Mutating a nanobody against the flagellar protein FliL

The target was FliL from Alphaproteobacteria, a protein associated with the flagellar motor. The site spanned one face of a helix, a largely hydrophobic patch on the neighbouring strands, and an adjoining loop. All structures and binding effects described here were computed, and none was measured.

Target sequence: MTGASQQALAGGGGGGGGDSAYQYVEMNPIMLPIIDNNGVNQVVNLIIALEVENGALAQKAVALQPKLTDAFIQDMYGALNKQAARHGGVLPLQSIKKRLLKVSNTILADEEHSVHDVLLQFVDQRRI

Starting nanobody: EVQLVESGGGLVQAGGSLRLSCVASGITVRTSLLAWYRQPPGNERDWVATIFSVLTFYADSVKGRFTVSRDNAKNTLYLQMNSLEPEDTATYYCWDVQNQIWGQGTLVTVSS

The two are predicted to dock like this:
Amino acid sequence: MTGASQQALAGGGGGGGGDSAYQYVEMNPIMLPIIDNNGVNQVVNLIIALEVENGALAQKAVALQPKLTDAFIQDMYGALNKQAARHGGVLPLQSIKKRLLKVSNTILADEEHSVHDVLLQFVDQRRI
Amino acid sequence: EVQLVESGGGLVQAGGSLRLSCVASGITVRTSLLAWYRQPPGNERDWVATIFSVLTFYADSVKGRFTVSRDNAKNTLYLQMNSLEPEDTATYYCWDVQNQIWGQGTLVTVSS
């Protein structure tokens, strides 16, 4: 038996109150440089998917991929530049998810539909 | 094959301005993590500026005087250098951080 992600790709049609299953939109990879006095010392790569309420919002997310990606990078860089110490290099993944969800909905949500969740599919940290 | 070609260097008086260009091929500058470095005569390369997405970063020594930018249609990275000082004399390089590819460099000489 394969995981739930295969079943989660099934989409619902329009119409009726129960017409939508969640749709999943894999975003372009997100690259976050970590900068010190000598330039980039580390690159963090994230692969995420948006869990959206219906197909129309999924199409909007695909159409706005560049805008979404730029907004994610800008928000995440601000968060990672906080003066708080990093313990052992562990990324605050739940805070990252919450921030990405907020940014996604700022751009995508409307009166009827929103992004339900942001799924972190892959996280990599590369020293330069 | 990734290639980076710098141009726009030359001799300029202190207090003057100069704009450097770095034409890229084999990558898309809009989505690339790109940087400017400089190597003063007889010294090691120093970081100058980095651009990625909507973000720009600058070394303290150039903040407020230098601006990194790009033209996505021309696939070109720029460094606008204002209020130049003799200490800015160096060979300037663009660098593709991910692929670790350097350009050939362009010499900037700032006379007092």

Residues are numbered sequentially along each chain, not by an antibody scheme. At the start, the binder's CDR2 lay against target helix residues Asp70, Ile73, Gln74 and Tyr77, while its Leu33 and Phe52 covered the target's Met31 and Pro33. Framework residues Tyr37 and Trp47 met the target loop around Asn38, and CDR3 reached the target's Arg126 and Ile128.

The first step, S53W with Q100L, weakened predicted binding. Binder Ser53 had hydrogen-bonded to target Asp70, whereas tryptophan lay against target Tyr77. Leu100 gained contact with target Arg126, but the added packing apparently did not repay the lost bond.

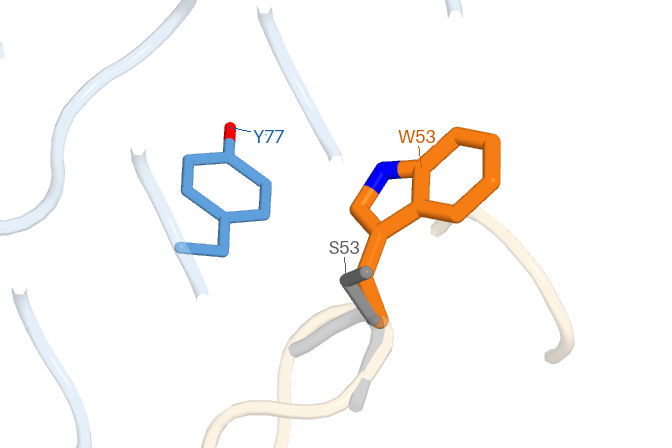
S53W near target Tyr77, with the old binder laid onto the new pose, the old side chain gray, the new one orange and target residues blue. These views use one predicted model apiece and draw its polar contacts as dashes; the text counts only contacts that most of the models share.

Next came R30Y and L33Y in CDR1, and the nanobody was far less likely to bind, by the model. Arg30 had made no steady contact, while Leu33 had rested on target Met31, Pro33 and Val40. Tyrosine may have crowded that patch, but no reliable pose emerged to show it.

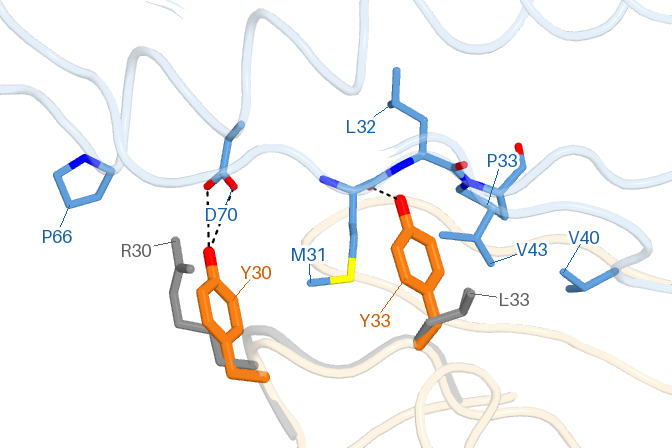
L33Y and R30Y, with target residues including Met31, Pro33, Val40 and Asp70.

With S53Y and V97N, predicted binding was much weaker. The variant could not be placed with confidence. It lacked both the serine that bonded to target Asp70 and the CDR3 valine that covered target Val40 and Ile128, a nonpolar surface probably ill suited to asparagine.

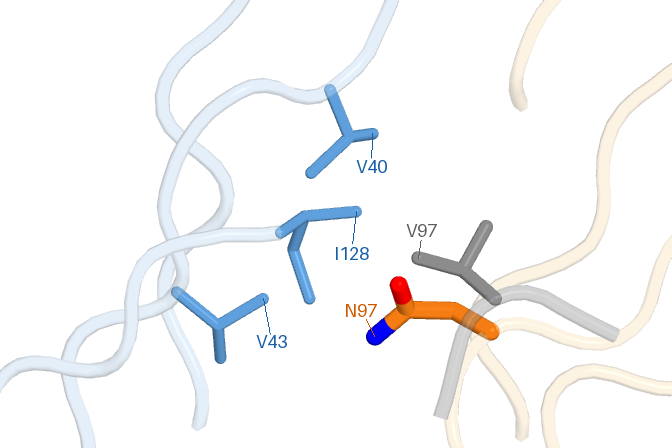
V97N laid onto the earlier design's pose, beside target Val40, Val43 and Ile128.

The variant carrying F52E and Q98K was predicted to bind more weakly. Of Phe52's target partners, Met31, Pro33 and Ile73, glutamate kept only the last, plausibly a poor setting for a charge. In CDR3, Lys98 still touched target Met31 but lost the backbone hydrogen bond to Arg126.

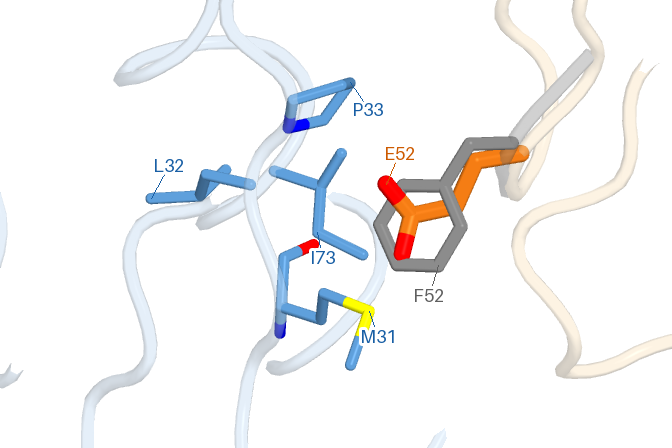
F52E among target Met31, Leu32, Pro33 and Ile73.

Pairing F52D with V54I also weakened predicted binding. Asp52 touched only target Pro33, while Ile54 kept valine's contacts with target Asp70 and Gln74. An acid on the hydrophobic patch was again a likely cost, though the mutations were not tested separately.

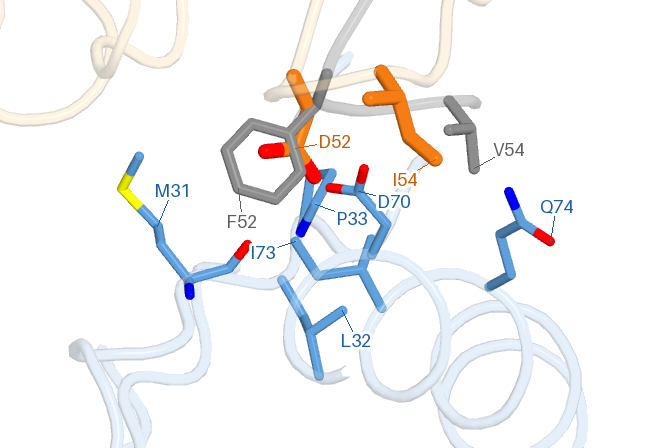
F52D and V54I, with target Met31, Pro33, Asp70, Ile73 and Gln74.

L33F and F52I together made binding less likely, by the model. Phe33 exchanged target Val40 for Val43, and Ile52 no longer reached target Met31. Elsewhere, binder Tyr37 lost its hydrogen bond to the target loop and Val97 left target Ile128, suggesting that the binder had shifted.

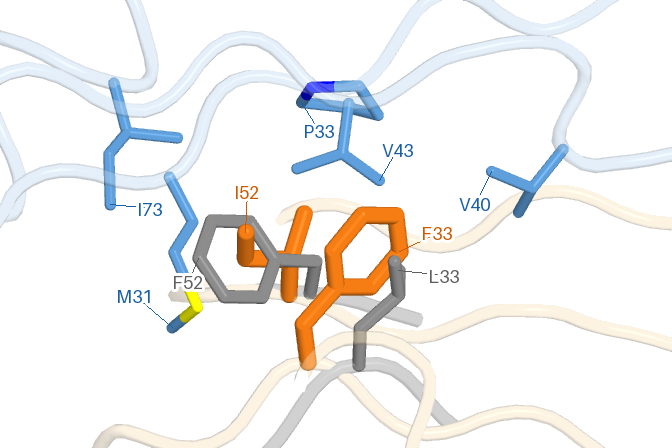
L33F and F52I beside target Met31, Pro33, Val40, Val43 and Ile73.

The following step combined T50F and F52Y, and predicted binding was weaker. Thr50 had only grazed the target, whereas phenylalanine pressed on its Gly39 and Val40. Tyr52 bonded to the backbone of target Met31 but left Pro33. Binder Tyr37 and Val97 both lost contacts with the target loop, perhaps displaced by the added bulk.

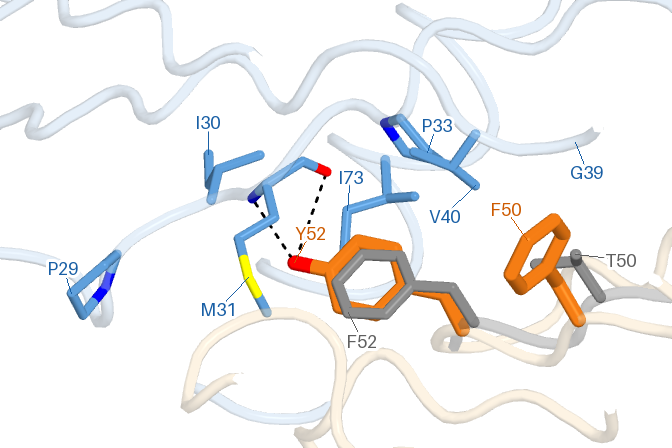
F52Y and T50F, with target Met31, Pro33, Gly39, Val40 and Ile73.

L33W with F52L left the nanobody far less likely to bind, by the model. Both positions had faced target Met31 and Pro33. Tryptophan may have been too large there, although without a dependable pose this remained a guess.

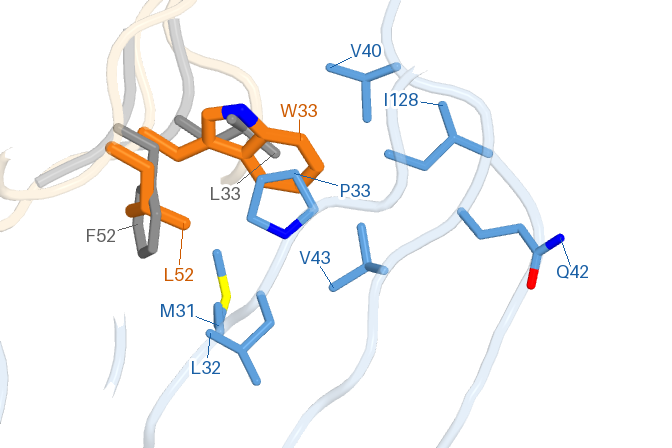
L33W and F52L near target Met31, Pro33, Val40 and Val43.

After T50R and W95F, predicted binding was much weaker, and the pose was uncertain. A long, charged arginine may have fitted badly beside target Ile35 and Val40, and the smaller CDR3 ring may have lost Trp95's contact with target Ile128. The starting design was still the running best.

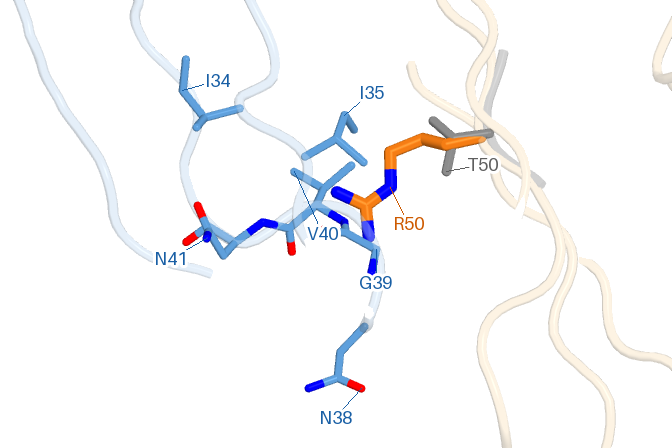
T50R laid onto the earlier design's pose, near target Ile35, Asn38, Gly39 and Val40.

F52V and V54S gave stronger predicted binding, and both were carried forward. Val54 had merely rested against target Asp70 and Gln74, whereas serine hydrogen-bonded to Asp70, probably a better match for a carboxylate. Val52 gave up target Met31 but kept nonpolar contact with Pro33 and Ile73. Around them, binder Thr50 settled onto target Ile35, Leu33 moved from target Val40 to Val43, and Tyr37 switched its bond from the backbone of target Asn38 to that of Val40. Neither mutation could be credited alone.

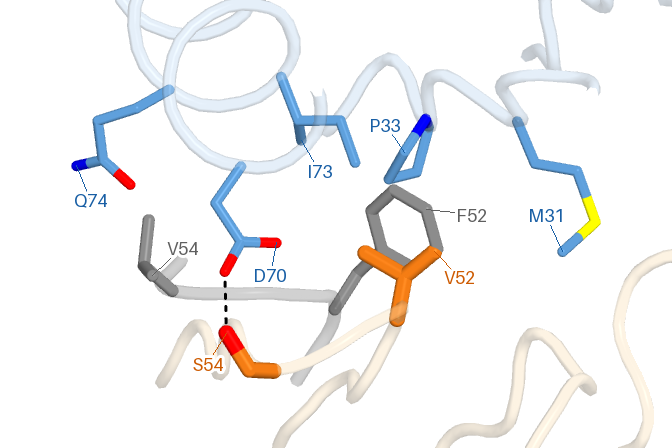
F52V and V54S, with target Met31, Pro33, Asp70, Ile73 and Gln74.

On that background, T50I and F57R produced a design predicted to bind more tightly, which became the running best. Ile50 kept threonine's contacts with target Ile35 and Val40 and added Pro33, so a wholly nonpolar branched side chain seemed to suit the patch. Arg57 lost phenylalanine's contact with target Ile73 but stayed against Ile35 and Tyr77, as arginine's long stem and flat tip allow. Binder Ser54 also gained a backbone hydrogen bond to target Asp70 and a hydrogen bond to Gln74, so part of the pair's benefit may have been indirect.

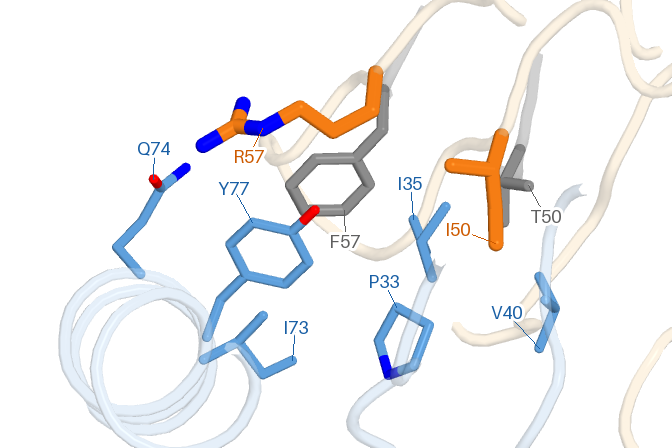
T50I and F57R beside target Pro33, Ile35, Val40, Ile73, Gln74 and Tyr77.

Adding S32G and L33F weakened predicted binding. Gly32 lost serine's marginal contact with target Met31, while Phe33 reached target Met31 and Leu32 as well as Pro33 and Val43. Although binder Ile50 left target Val40, the contacts were mostly gains and did not explain the result.

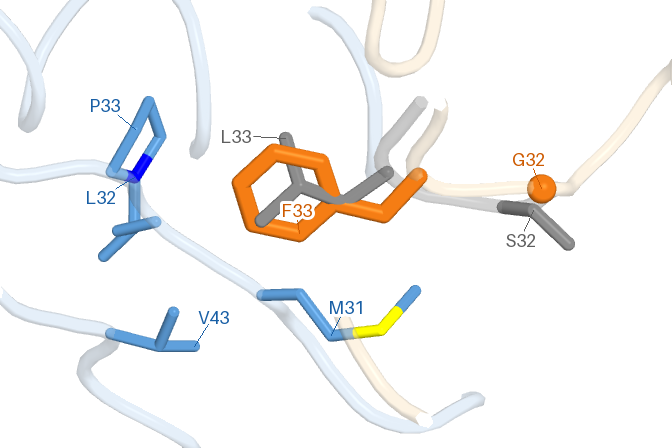
L33F and S32G, with target Met31, Leu32, Pro33 and Val43.

The model rated the variant with L55F and Q100T far less likely to bind. Leu55 had lain along target Ile73, Gln74 and Tyr77, and phenylalanine traded Gln74 for Pro33. Binder position 100 stayed at the fringe. The ring may have fitted the helix less well, but these small changes did not account for so large a drop.

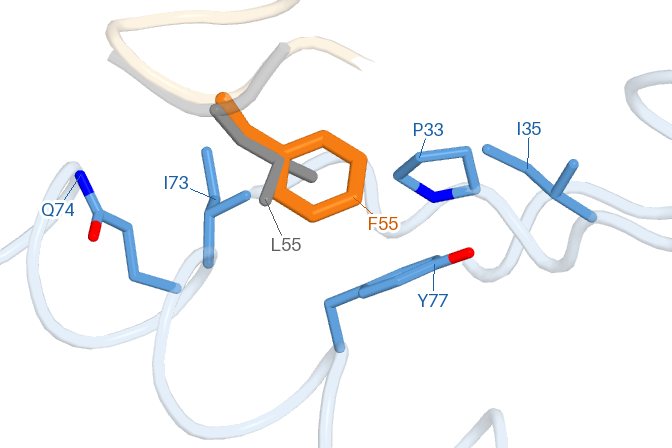
L55F among target Pro33, Ile35, Ile73, Gln74 and Tyr77.

When L33F was paired with V52A, predicted binding was much weaker. No trustworthy pose was found. Alanine may have been too short to keep valine's contact with target Ile73, and a ring again replaced the leucine lying on target Pro33 and Val43.

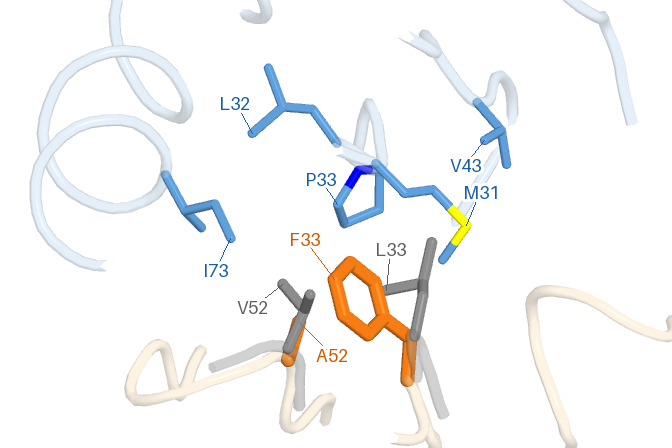
L33F and V52A near target Met31, Leu32, Pro33, Val43 and Ile73.

With S53Q and S54Y, the nanobody was predicted to bind far more weakly. Both serines had hydrogen-bonded to target Asp70, and Ser54 also to target Gln74. Their replacements only packed, glutamine against target Ile73 and tyrosine against Asp70, and binder Gln98 lost a bond to target Arg126. Losing this polar network was the likely cause.

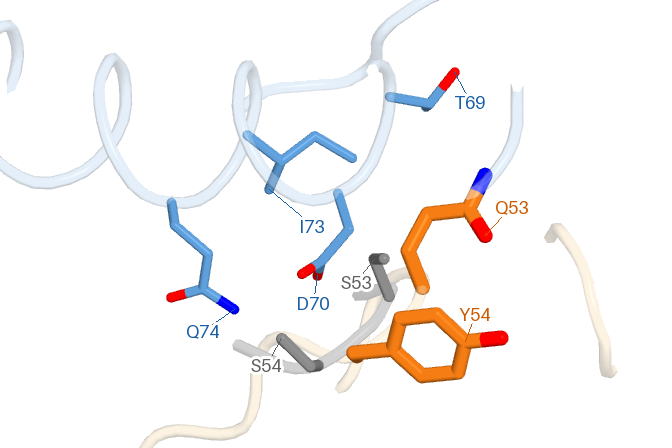
S54Y and S53Q, with target Thr69, Asp70, Ile73 and Gln74.

L33M and S53R left predicted binding about the same and were not kept. Flexible Met33 added target Met31 and Leu32 to leucine's contacts, while Arg53 gave up the bond to target Asp70 and lay on Thr69 and Ile73. Binder Ile50 and Val97 lost some packing, so gains and losses may have cancelled.

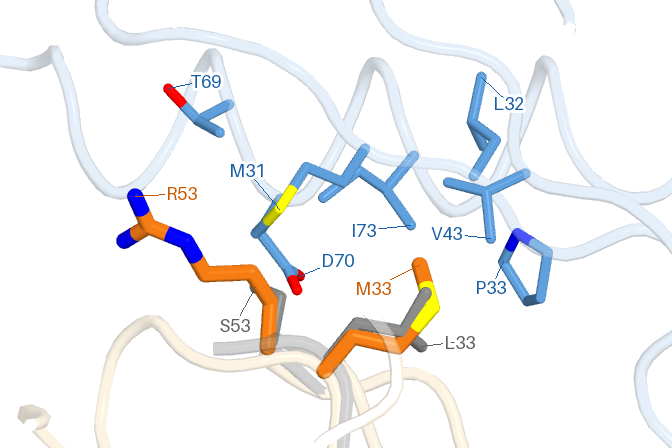
L33M and S53R beside target Met31, Leu32, Pro33, Thr69, Asp70 and Ile73.

The best design overall carried T50I, F52V, V54S and F57R. Its predicted binding was far stronger than that of the starting nanobody, and its interface was modelled with confidence.

Final nanobody: EVQLVESGGGLVQAGGSLRLSCVASGITVRTSLLAWYRQPPGNERDWVAIIVSSLTRYADSVKGRFTVSRDNAKNTLYLQMNSLEPEDTATYYCWDVQNQIWGQGTLVTVSS

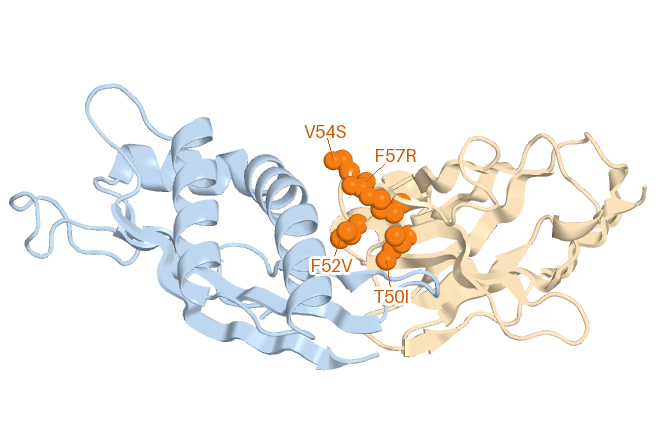
The whole final complex, with the target pale blue, the binder pale orange and the side chains that differ from the start as orange spheres.

The predictions favored small hydrogen-bonding side chains against the polar part of the target helix, with binder Ser53 and Ser54 on target Asp70 and Ser54 also on Gln74. Across the hydrophobic surface they favored medium aliphatic residues: Leu33 on target Pro33 and Val43, Ile50 on target Pro33, Ile35 and Val40, Val52 on target Ile73, and Leu55 along the helix. Arg57 was accommodated against target Ile35 and Tyr77. The binder's Tyr37, Trp47 and Val97 held the target loop, while its Trp95 and Gln98 held the target's C-terminal end.

The predictions disfavored variants with aromatic rings at binder positions 33, 50, 53, 54 or 55, an acid or alanine at 52, or arginine at 50. Because every mutation came paired with another, these preferences remained inferences, but together they pointed to modest side chains matched to the local polarity over added bulk.